# Reshaping a minibinder against SarZ

SarZ is a helix-turn-helix transcriptional regulator from Bacilli. The site addressed here is mostly helical, with a loop alongside, and it mixes tyrosine and histidine rings with charged side chains.

Target sequence: MDLNQYWTDIYYYLHYTHGEEKVTHQMIRIMQHIDKKERVGVRDIAHLLQISQNTASEHMKRLIQKGYVEKGRDPKDERKVVLSLTPNGKNILFHHTSLDEKKLEAVYTHLSKEEQAMIEAAFRRLSEEAKRCFSS

The starting design was a 92-residue helical minibinder: DDDDEDMTLQQVIDLLPYEDAMEVMQLLMSARSDSKELEKVIKLMIRLAREELRDVLNDPELTPRERREDVRVYRRAIRSLRRELRRVRRRQ

Predicted complex (target, then binder):
């Protein structure tokens, strides 16, 4: 079974319509990392992207200027910058990485309750196992 | 100063709009080791990077410094892709 082909079909047909704010893949990778991990700083971004800390700092400045990311200070070390998503950043991340709920609901009206449950159980199990295998 | 190192395909993908990056990555997976399909994907990446360069040149919200840096980055990406295209063609 070619799970990748099914995944690309699902994304192609069910993603949100984009066209307002241009967001690069790199921006999404950074924002996902901030969203999924705790106490993310510039060094973590530099490591994630395999770039210098200066270049990572420039990327973060632009994301802050766009209003997607905000700086804070680590309570234990006020010299350390900690990054978090703003509400707008969370919305942009969701819009680019999630299925359009209205399109998904339209597809679901053509599926039985049993089929819906099977799909959700399969995705839940895969998500849980992915987190277990690749969480640091 | 000019950077002499080529960008990897992943580094170029990171510079693309998210939807374009997703498409390119899927096409790369589908191409596997087929050099004719890989050539098509690299040509697509060149077209997409040129479009981004044009958008950078015309974006009124970039500062002059941001514009110069983004121009340099996309030109480097295009140059790297052209070198990779030549390598792929030599393998055919």

All structures and binding outcomes here were computed, and none came from an experiment. Each trial was compared with the reference, meaning the best design up to that point, and its substitutions were carried forward only where stated.

## Trial 1: L16Y, Y18I and E52W

The binder's Leu16 made a backbone hydrogen bond with target His25, and its Glu52 formed a salt bridge with target Lys22. Its Tyr18 nestled among the target's Tyr11, His25, Ile28 and His96. Predicted binding was weaker with all three replaced. No reliable pose emerged, leaving the cause unclear.

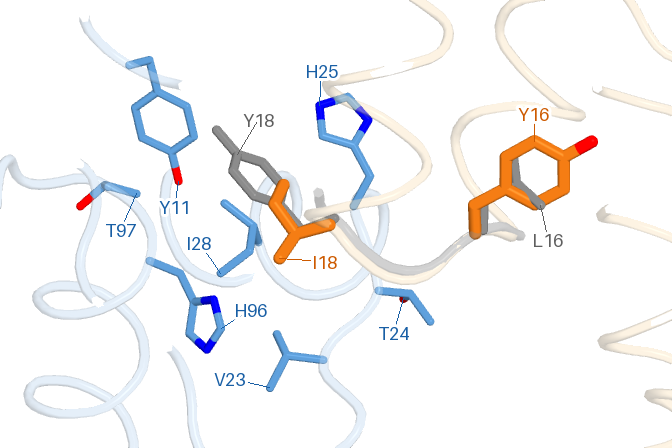
Y18I and L16Y near target Tyr11, His25, Ile28 and His96, with old side chains in gray, new ones in orange and target residues in blue. The close-ups each come from a single predicted structure, whose polar contacts are dashed; the text goes by what most predictions agree on, which may be fewer bonds.

## Trial 2: D14I and E52R

Binder Asp14 paired with the target's Arg29 and hydrogen-bonded to its His25 and the backbone of its Gln26, while binder Glu52 paired with target Lys22. The variant was less likely to bind, by the model. Its placement was uncertain, but removing acids opposite positive charges plausibly hurt.

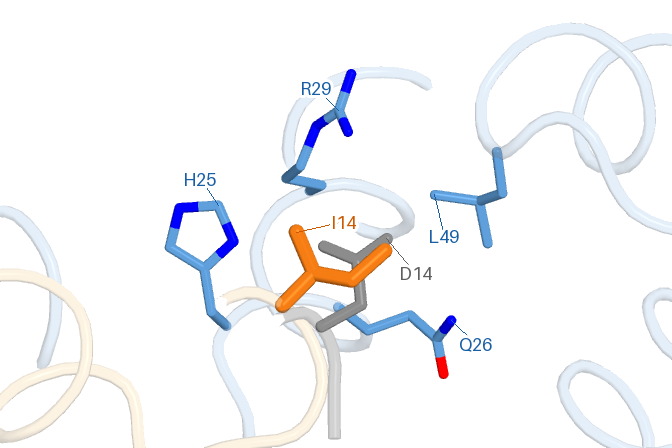
D14I beside target His25, Gln26 and Arg29.

## Trial 3: D14N, Y18P and E19G

This trial replaced the binder's Asp14 and Tyr18 along with its Glu19, which hydrogen-bonded to target His18. Predicted binding was far weaker, with no dependable pose. Asparagine lacks the charge to pair with target Arg29, and proline and glycine may have unsettled the start of binder helix 2.

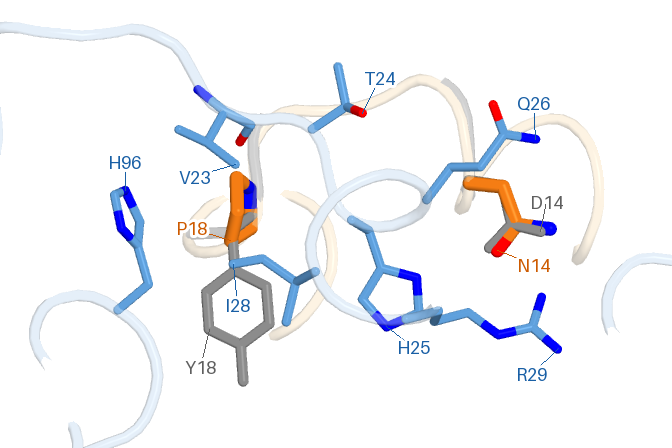
Y18P and D14N, laid onto the reference's pose, near target His25, Arg29 and His96.

## Trial 4: Q10I and M25H

Binder Gln10 only grazed the target's His25 and Arg29, while binder Met25 rested against that same histidine. The model rated the variant much less likely to bind. It could not be placed with confidence, so contacts offered no explanation.

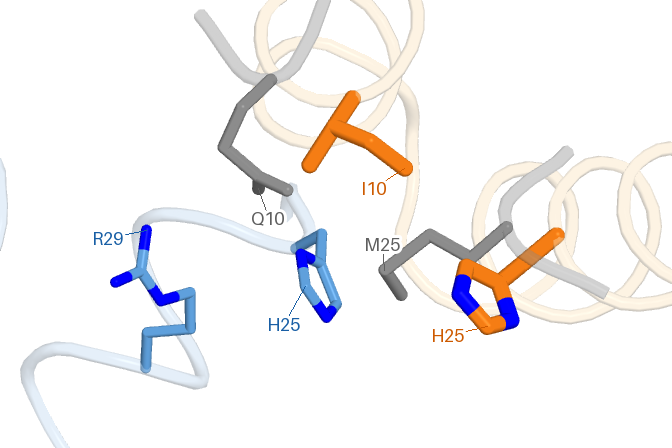
M25H and Q10I near target His25 and Arg29.

## Trial 5: M29V and E66Q

Both binder residues sat at the fringe, Met29 in helix 2 brushing target Asn4, and Glu66 in helix 4 brushing target Arg62 and Gln65. Predicted binding grew stronger, and this design became the reference.

Val29 had no lasting contact, while Gln66 settled against target Arg62. A neutral amide may suit a patch that also holds the target's acidic Glu58, though either substitution could have supplied the gain.

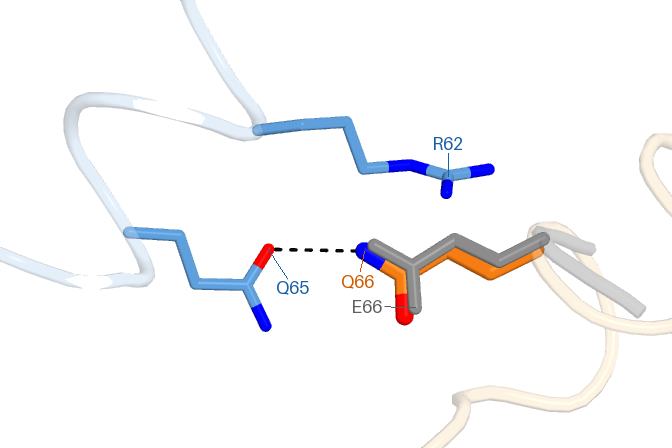
E66Q beside target Arg62 and Gln65.

## Trial 6: D14I and R65V

The binder's Asp14 and Arg65 formed salt bridges with target Arg29 and Glu58, respectively. Replacing them made predicted binding far weaker. Ile14 kept the backbone bond to target Gln26, but both bridges vanished, which probably outweighed the contacts gained elsewhere.

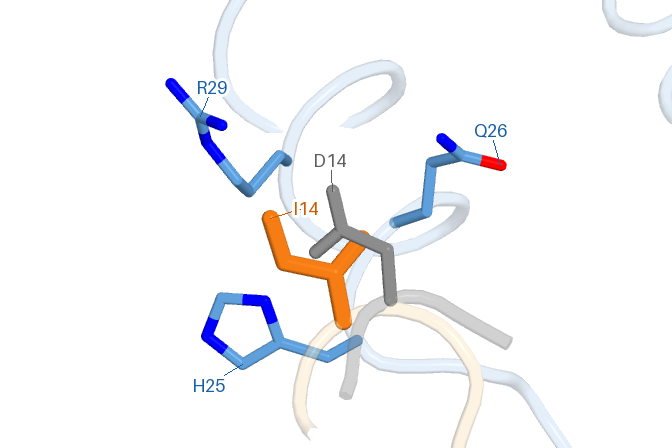
D14I with target His25, Gln26 and Arg29.

## Trial 7: P17V, A21Y, E52Q and Q66H

Binder Pro17 and Glu52 met target Lys22, binder Ala21 touched target His25, and binder Gln66 lay against target Arg62. By the model, the variant was less likely to bind.

Val17, Tyr21 and His66 kept the same partners, but Gln52 lost the salt bridge, and binder Met25 came away from target His25. The missing charge, or crowding by the tyrosine, may have been responsible.

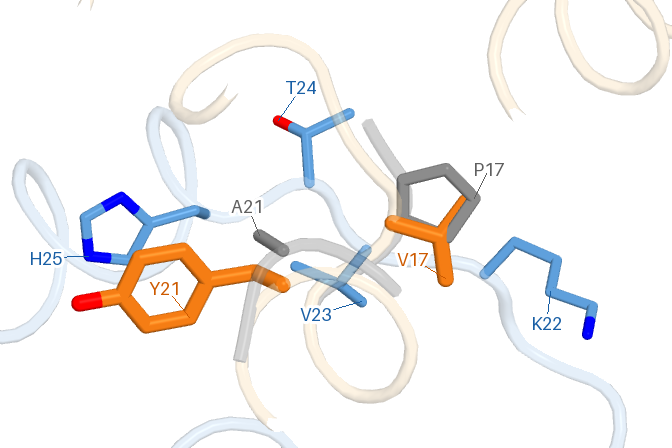
P17V and A21Y near target Lys22 through His25.

## Trial 8: Y18I, M25Q and E51R

The binder's Tyr18 and Met25 both leaned on target His25, whereas its Glu51 had no regular partner. Predicted binding weakened. Ile18 held most of the tyrosine's contacts but no longer reached target Tyr11, and Gln25 only skimmed target His25. Looser packing was a possible cause.

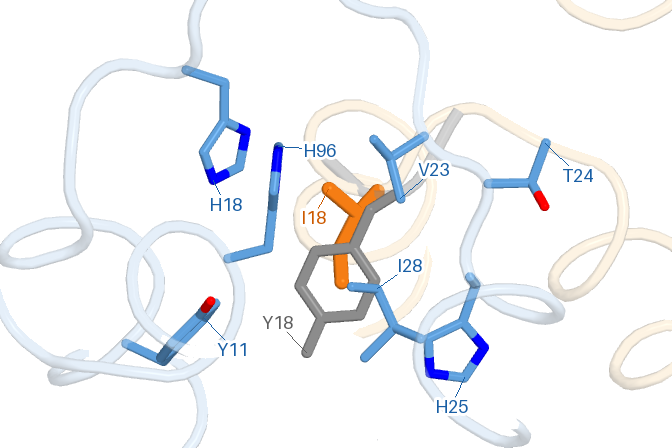
Y18I among target Tyr11, His25, Ile28 and His96.

## Trial 9: L16H and E19S

Leu16, in the loop before binder helix 2, bonded to the backbone of target His25, and binder Glu19 lay against target His18. The model found this variant far less likely to bind and gave no trustworthy pose. Since histidine could make the same backbone bond, leucine's side chain may have helped shape the loop.

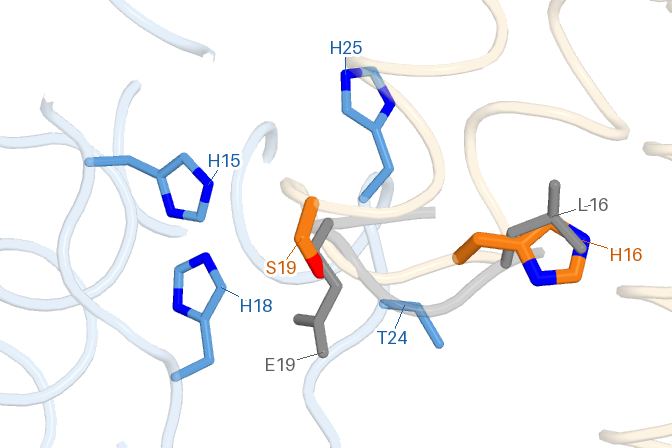
E19S and L16H, laid onto the reference's pose, near target His15, His18 and His25.

## Trial 10: Q10F, D14T, L16F and D70K

Binder Gln10 and Leu16 adjoined target His25, while binder Asp14 and Asp70 paired with target Arg29 and Arg62. Predicted binding was much weaker. The pose was unresolved, but losing both acids and introducing a lysine opposite an arginine probably spoiled the charge match.

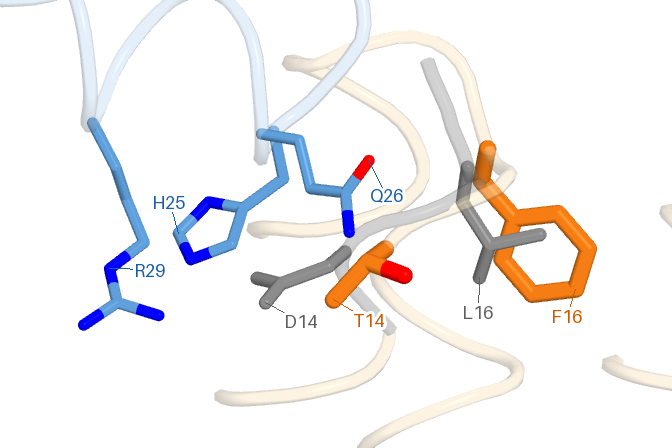
D14T and L16F near target His25, Gln26 and Arg29.

## Trial 11: Y18N, M25Q and Q26H

Along binder helix 2, Tyr18 lay among target Tyr11, His25, Ile28 and His96. The binder's Met25 touched target His25, and its Gln26 touched target Thr8. The variant was more likely to bind, by the model, and all three substitutions were carried forward.

Asn18 kept a backbone bond to target Val23 and added hydrogen bonds to target His25 and His96, although binder Asp14 lost its own to the former. Binder His26 spread across target Thr8, Asp9 and Tyr12, and binder Glu23 also reached that tyrosine. Gln25 made little contact, so the histidine bonds and broader packing seemed the likelier contributors.

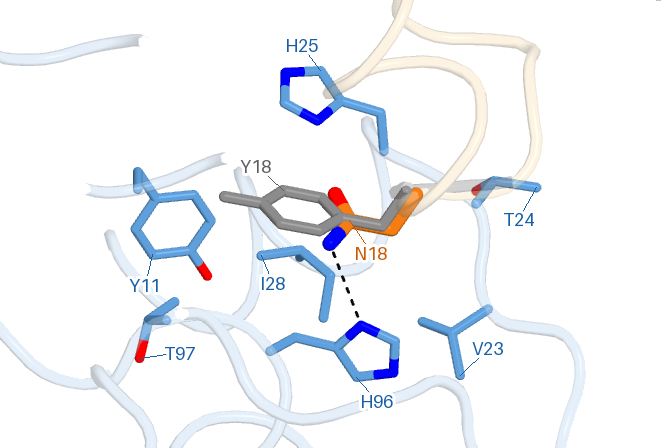
Y18N among target Val23, His25, Ile28 and His96.

## Trial 12: E23D, Q25K, V29R and D55F

Binder Glu23 touched target Tyr12, binder Gln25 grazed target His25, and binder Val29 now met target Asn4 and Gln5. The binder's Asp55 paired with target Lys22. Together, the substitutions weakened predicted binding.

Lys25 gained a hydrogen bond to target His25, but Arg29 in the binder missed target Gln5, and Phe55 merely rested on target Lys22. Trading a salt bridge for packing may have been costly.

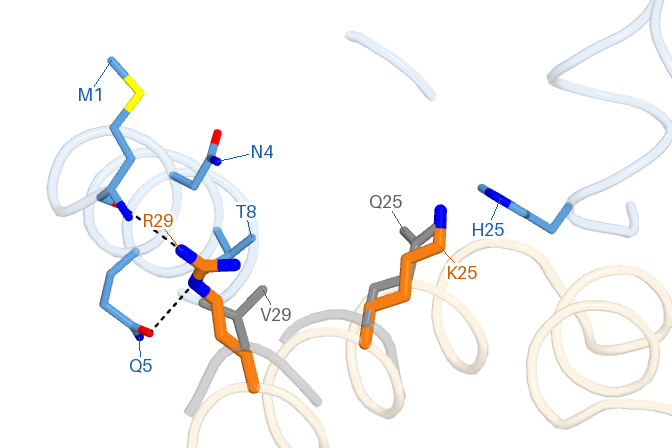
V29R and Q25K near target Asn4, Gln5 and His25.

## Trial 13: E19G, E23Y, Q25M and H26A

The binder's Glu19 hydrogen-bonded to target His18, its Glu23 and His26 shared target Tyr12, and its Gln25 hovered near target His25. Binding became less likely, by the model.

Tyr23 kept its partner and Met25 restored packing, but Gly19 left target His18 and Ala26 reached only target Thr8. Reduced coverage and a glycine in the helix could both have contributed.

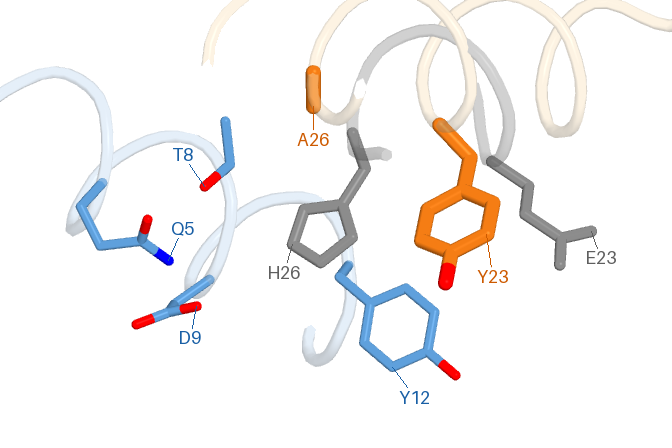
H26A and E23Y near target Thr8, Asp9 and Tyr12.

## Trial 14: L16V, E19D, E23L and H26I

Binder Leu16 and Glu19 bonded to target His25 and His18, while binder Glu23 and His26 both touched target Tyr12. Predicted binding came out weaker. Val16 and Asp19 kept their partners, but neither Leu23 nor Ile26 held the tyrosine, suggesting that hydrophobicity alone was not enough there.

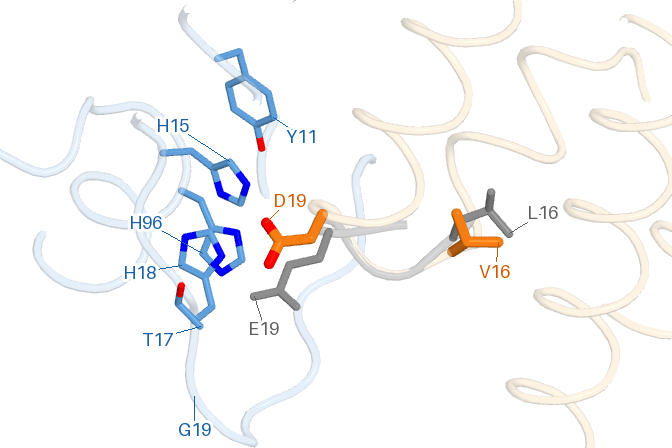
E19D and L16V with target Tyr11, His15, His18 and His96.

## Trial 15: D14S, L15G, L16G and E23K

Binder Asp14 and Leu16 bonded to the backbone of target Gln26 and His25. The binder's Leu15 skimmed target Thr24, and its Glu23 met target Tyr12. The variant was far less likely to bind, by the model, and had no clear pose. Adjacent glycines may have loosened this segment just as serine removed its salt bridge.

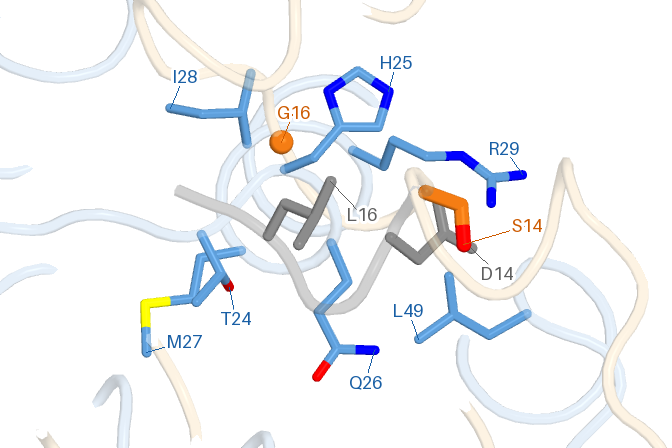
D14S and L16G, laid onto the reference's pose, near target His25, Gln26 and Arg29.

## Trial 16: E19K, M22I, S30Q and L57K

Binder Glu19 and Ser30 hydrogen-bonded to target His18 and Gln5. The binder's Met22 lay on target Tyr11, and its Leu57 had no stable contact. Predicted binding strengthened, making this the new reference.

Ile22 fitted against target Tyr11, Tyr12 and His15, while Lys19 and Gln30 gave up the hydrogen bonds and Lys57 stayed off the interface. A branched hydrophobic side chain among those rings was the most visible explanation, though it was never tested alone.

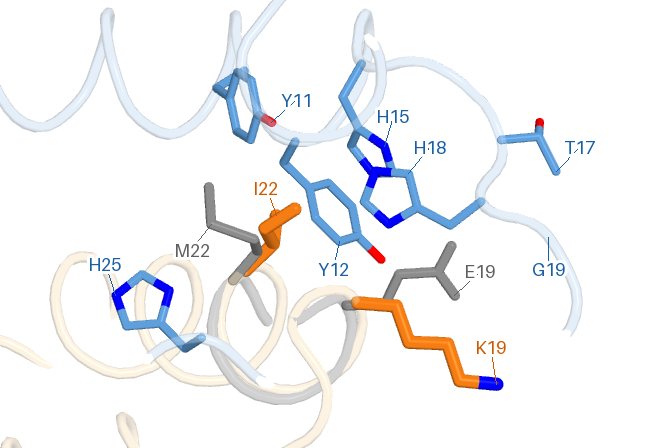
M22I and E19K near target Tyr11, Tyr12, His15 and His18.

## Trial 17: D14N and H26D

Binder Asp14 paired with target Arg29, and binder His26 covered target Asp9 and Tyr12. The result was far weaker predicted binding. Asn14 preserved the backbone bond but lost the salt bridge, while Asp26 hydrogen-bonded to target Thr8 yet brought a negative charge near target Asp9. Both electrostatic changes probably hurt.

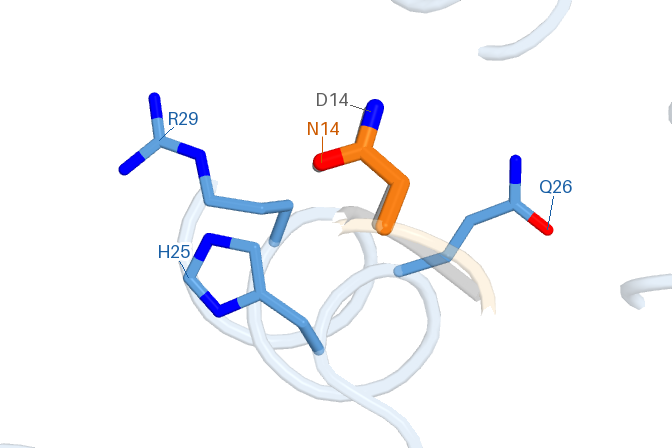
D14N beside target His25, Gln26 and Arg29.

## Trial 18: L16F, E23D and D55Y

The binder's Leu16, Glu23 and Asp55 engaged target His25, Tyr12 and Lys22, respectively. The model judged the variant less likely to bind. Phe16 retained the backbone bond, but Asp23 and Tyr55 scarcely reached their partners, so the shorter acid and the lost salt bridge were plausible causes.

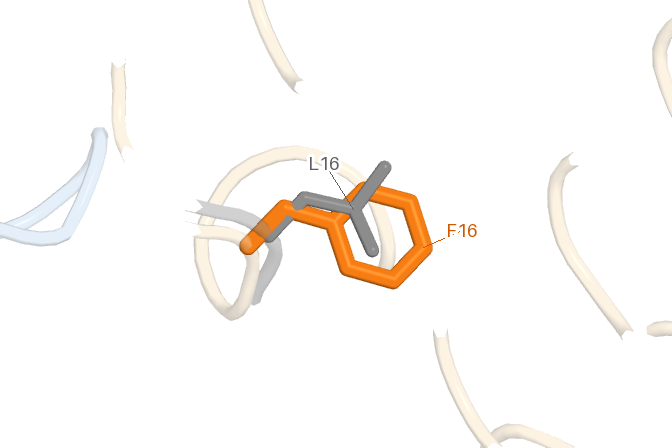
L16F, with no target residue close enough to be drawn.

## Trial 19: D3G and R32D

Both residues lay in binder loops, where Asp3 had no persistent contact and Arg32 just brushed target Gln5. Predicted binding was essentially unchanged, and the reference stayed. Neither new residue engaged the target steadily, consistent with peripheral positions.

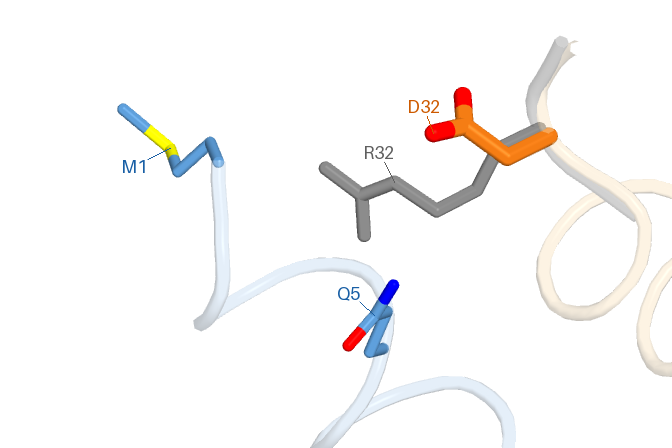
R32D near target Met1 and Gln5.

## The final design

The best design came from trial 16 and carried Y18N, E19K, M22I, M25Q, Q26H, M29V, S30Q, L57K and E66Q. Its predicted binding was far stronger than the starting design's, and its interface was modelled with confidence.

Final sequence: DDDDEDMTLQQVIDLLPNKDAIEVQHLLVQARSDSKELEKVIKLMIRLAREELRDVKNDPELTPRQRREDVRVYRRAIRSLRRELRRVRRRQ

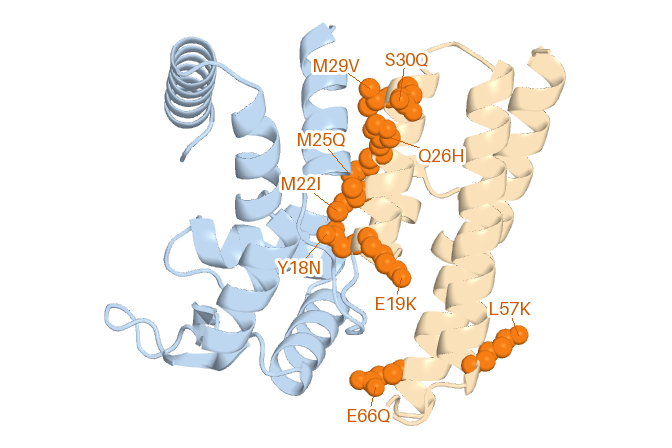
The final complex, with the target in pale blue, the binder in pale orange and side chains that differ from the start as orange spheres.

## What SarZ wants from a binder

Because substitutions came in groups, preferences at single positions remain inferences. The predictions favored acids facing the target's positive charges: binder Asp14 at target Arg29, binder Glu52 and Asp55 at target Lys22, and binder Asp70 at target Arg62. They also favored keeping binder Leu16, whose backbone bonded to target His25.

Along binder helix 2, the favored combination had a small hydrogen-bonding Asn18 between target His25 and His96, and a hydrophobic Ile22 against target Tyr11, Tyr12 and His15. Binder Glu23 and His26 covered target Tyr12, with compact Ala21 and Val29 completing the binder's face. In helix 4, neutral binder Gln66 met target Glu58 and Arg62.

The predictions argued against removing the salt-bridging acids, introducing glycine or proline around binder positions 15 to 19, and placing an acid at binder position 26, next to the target's Asp9.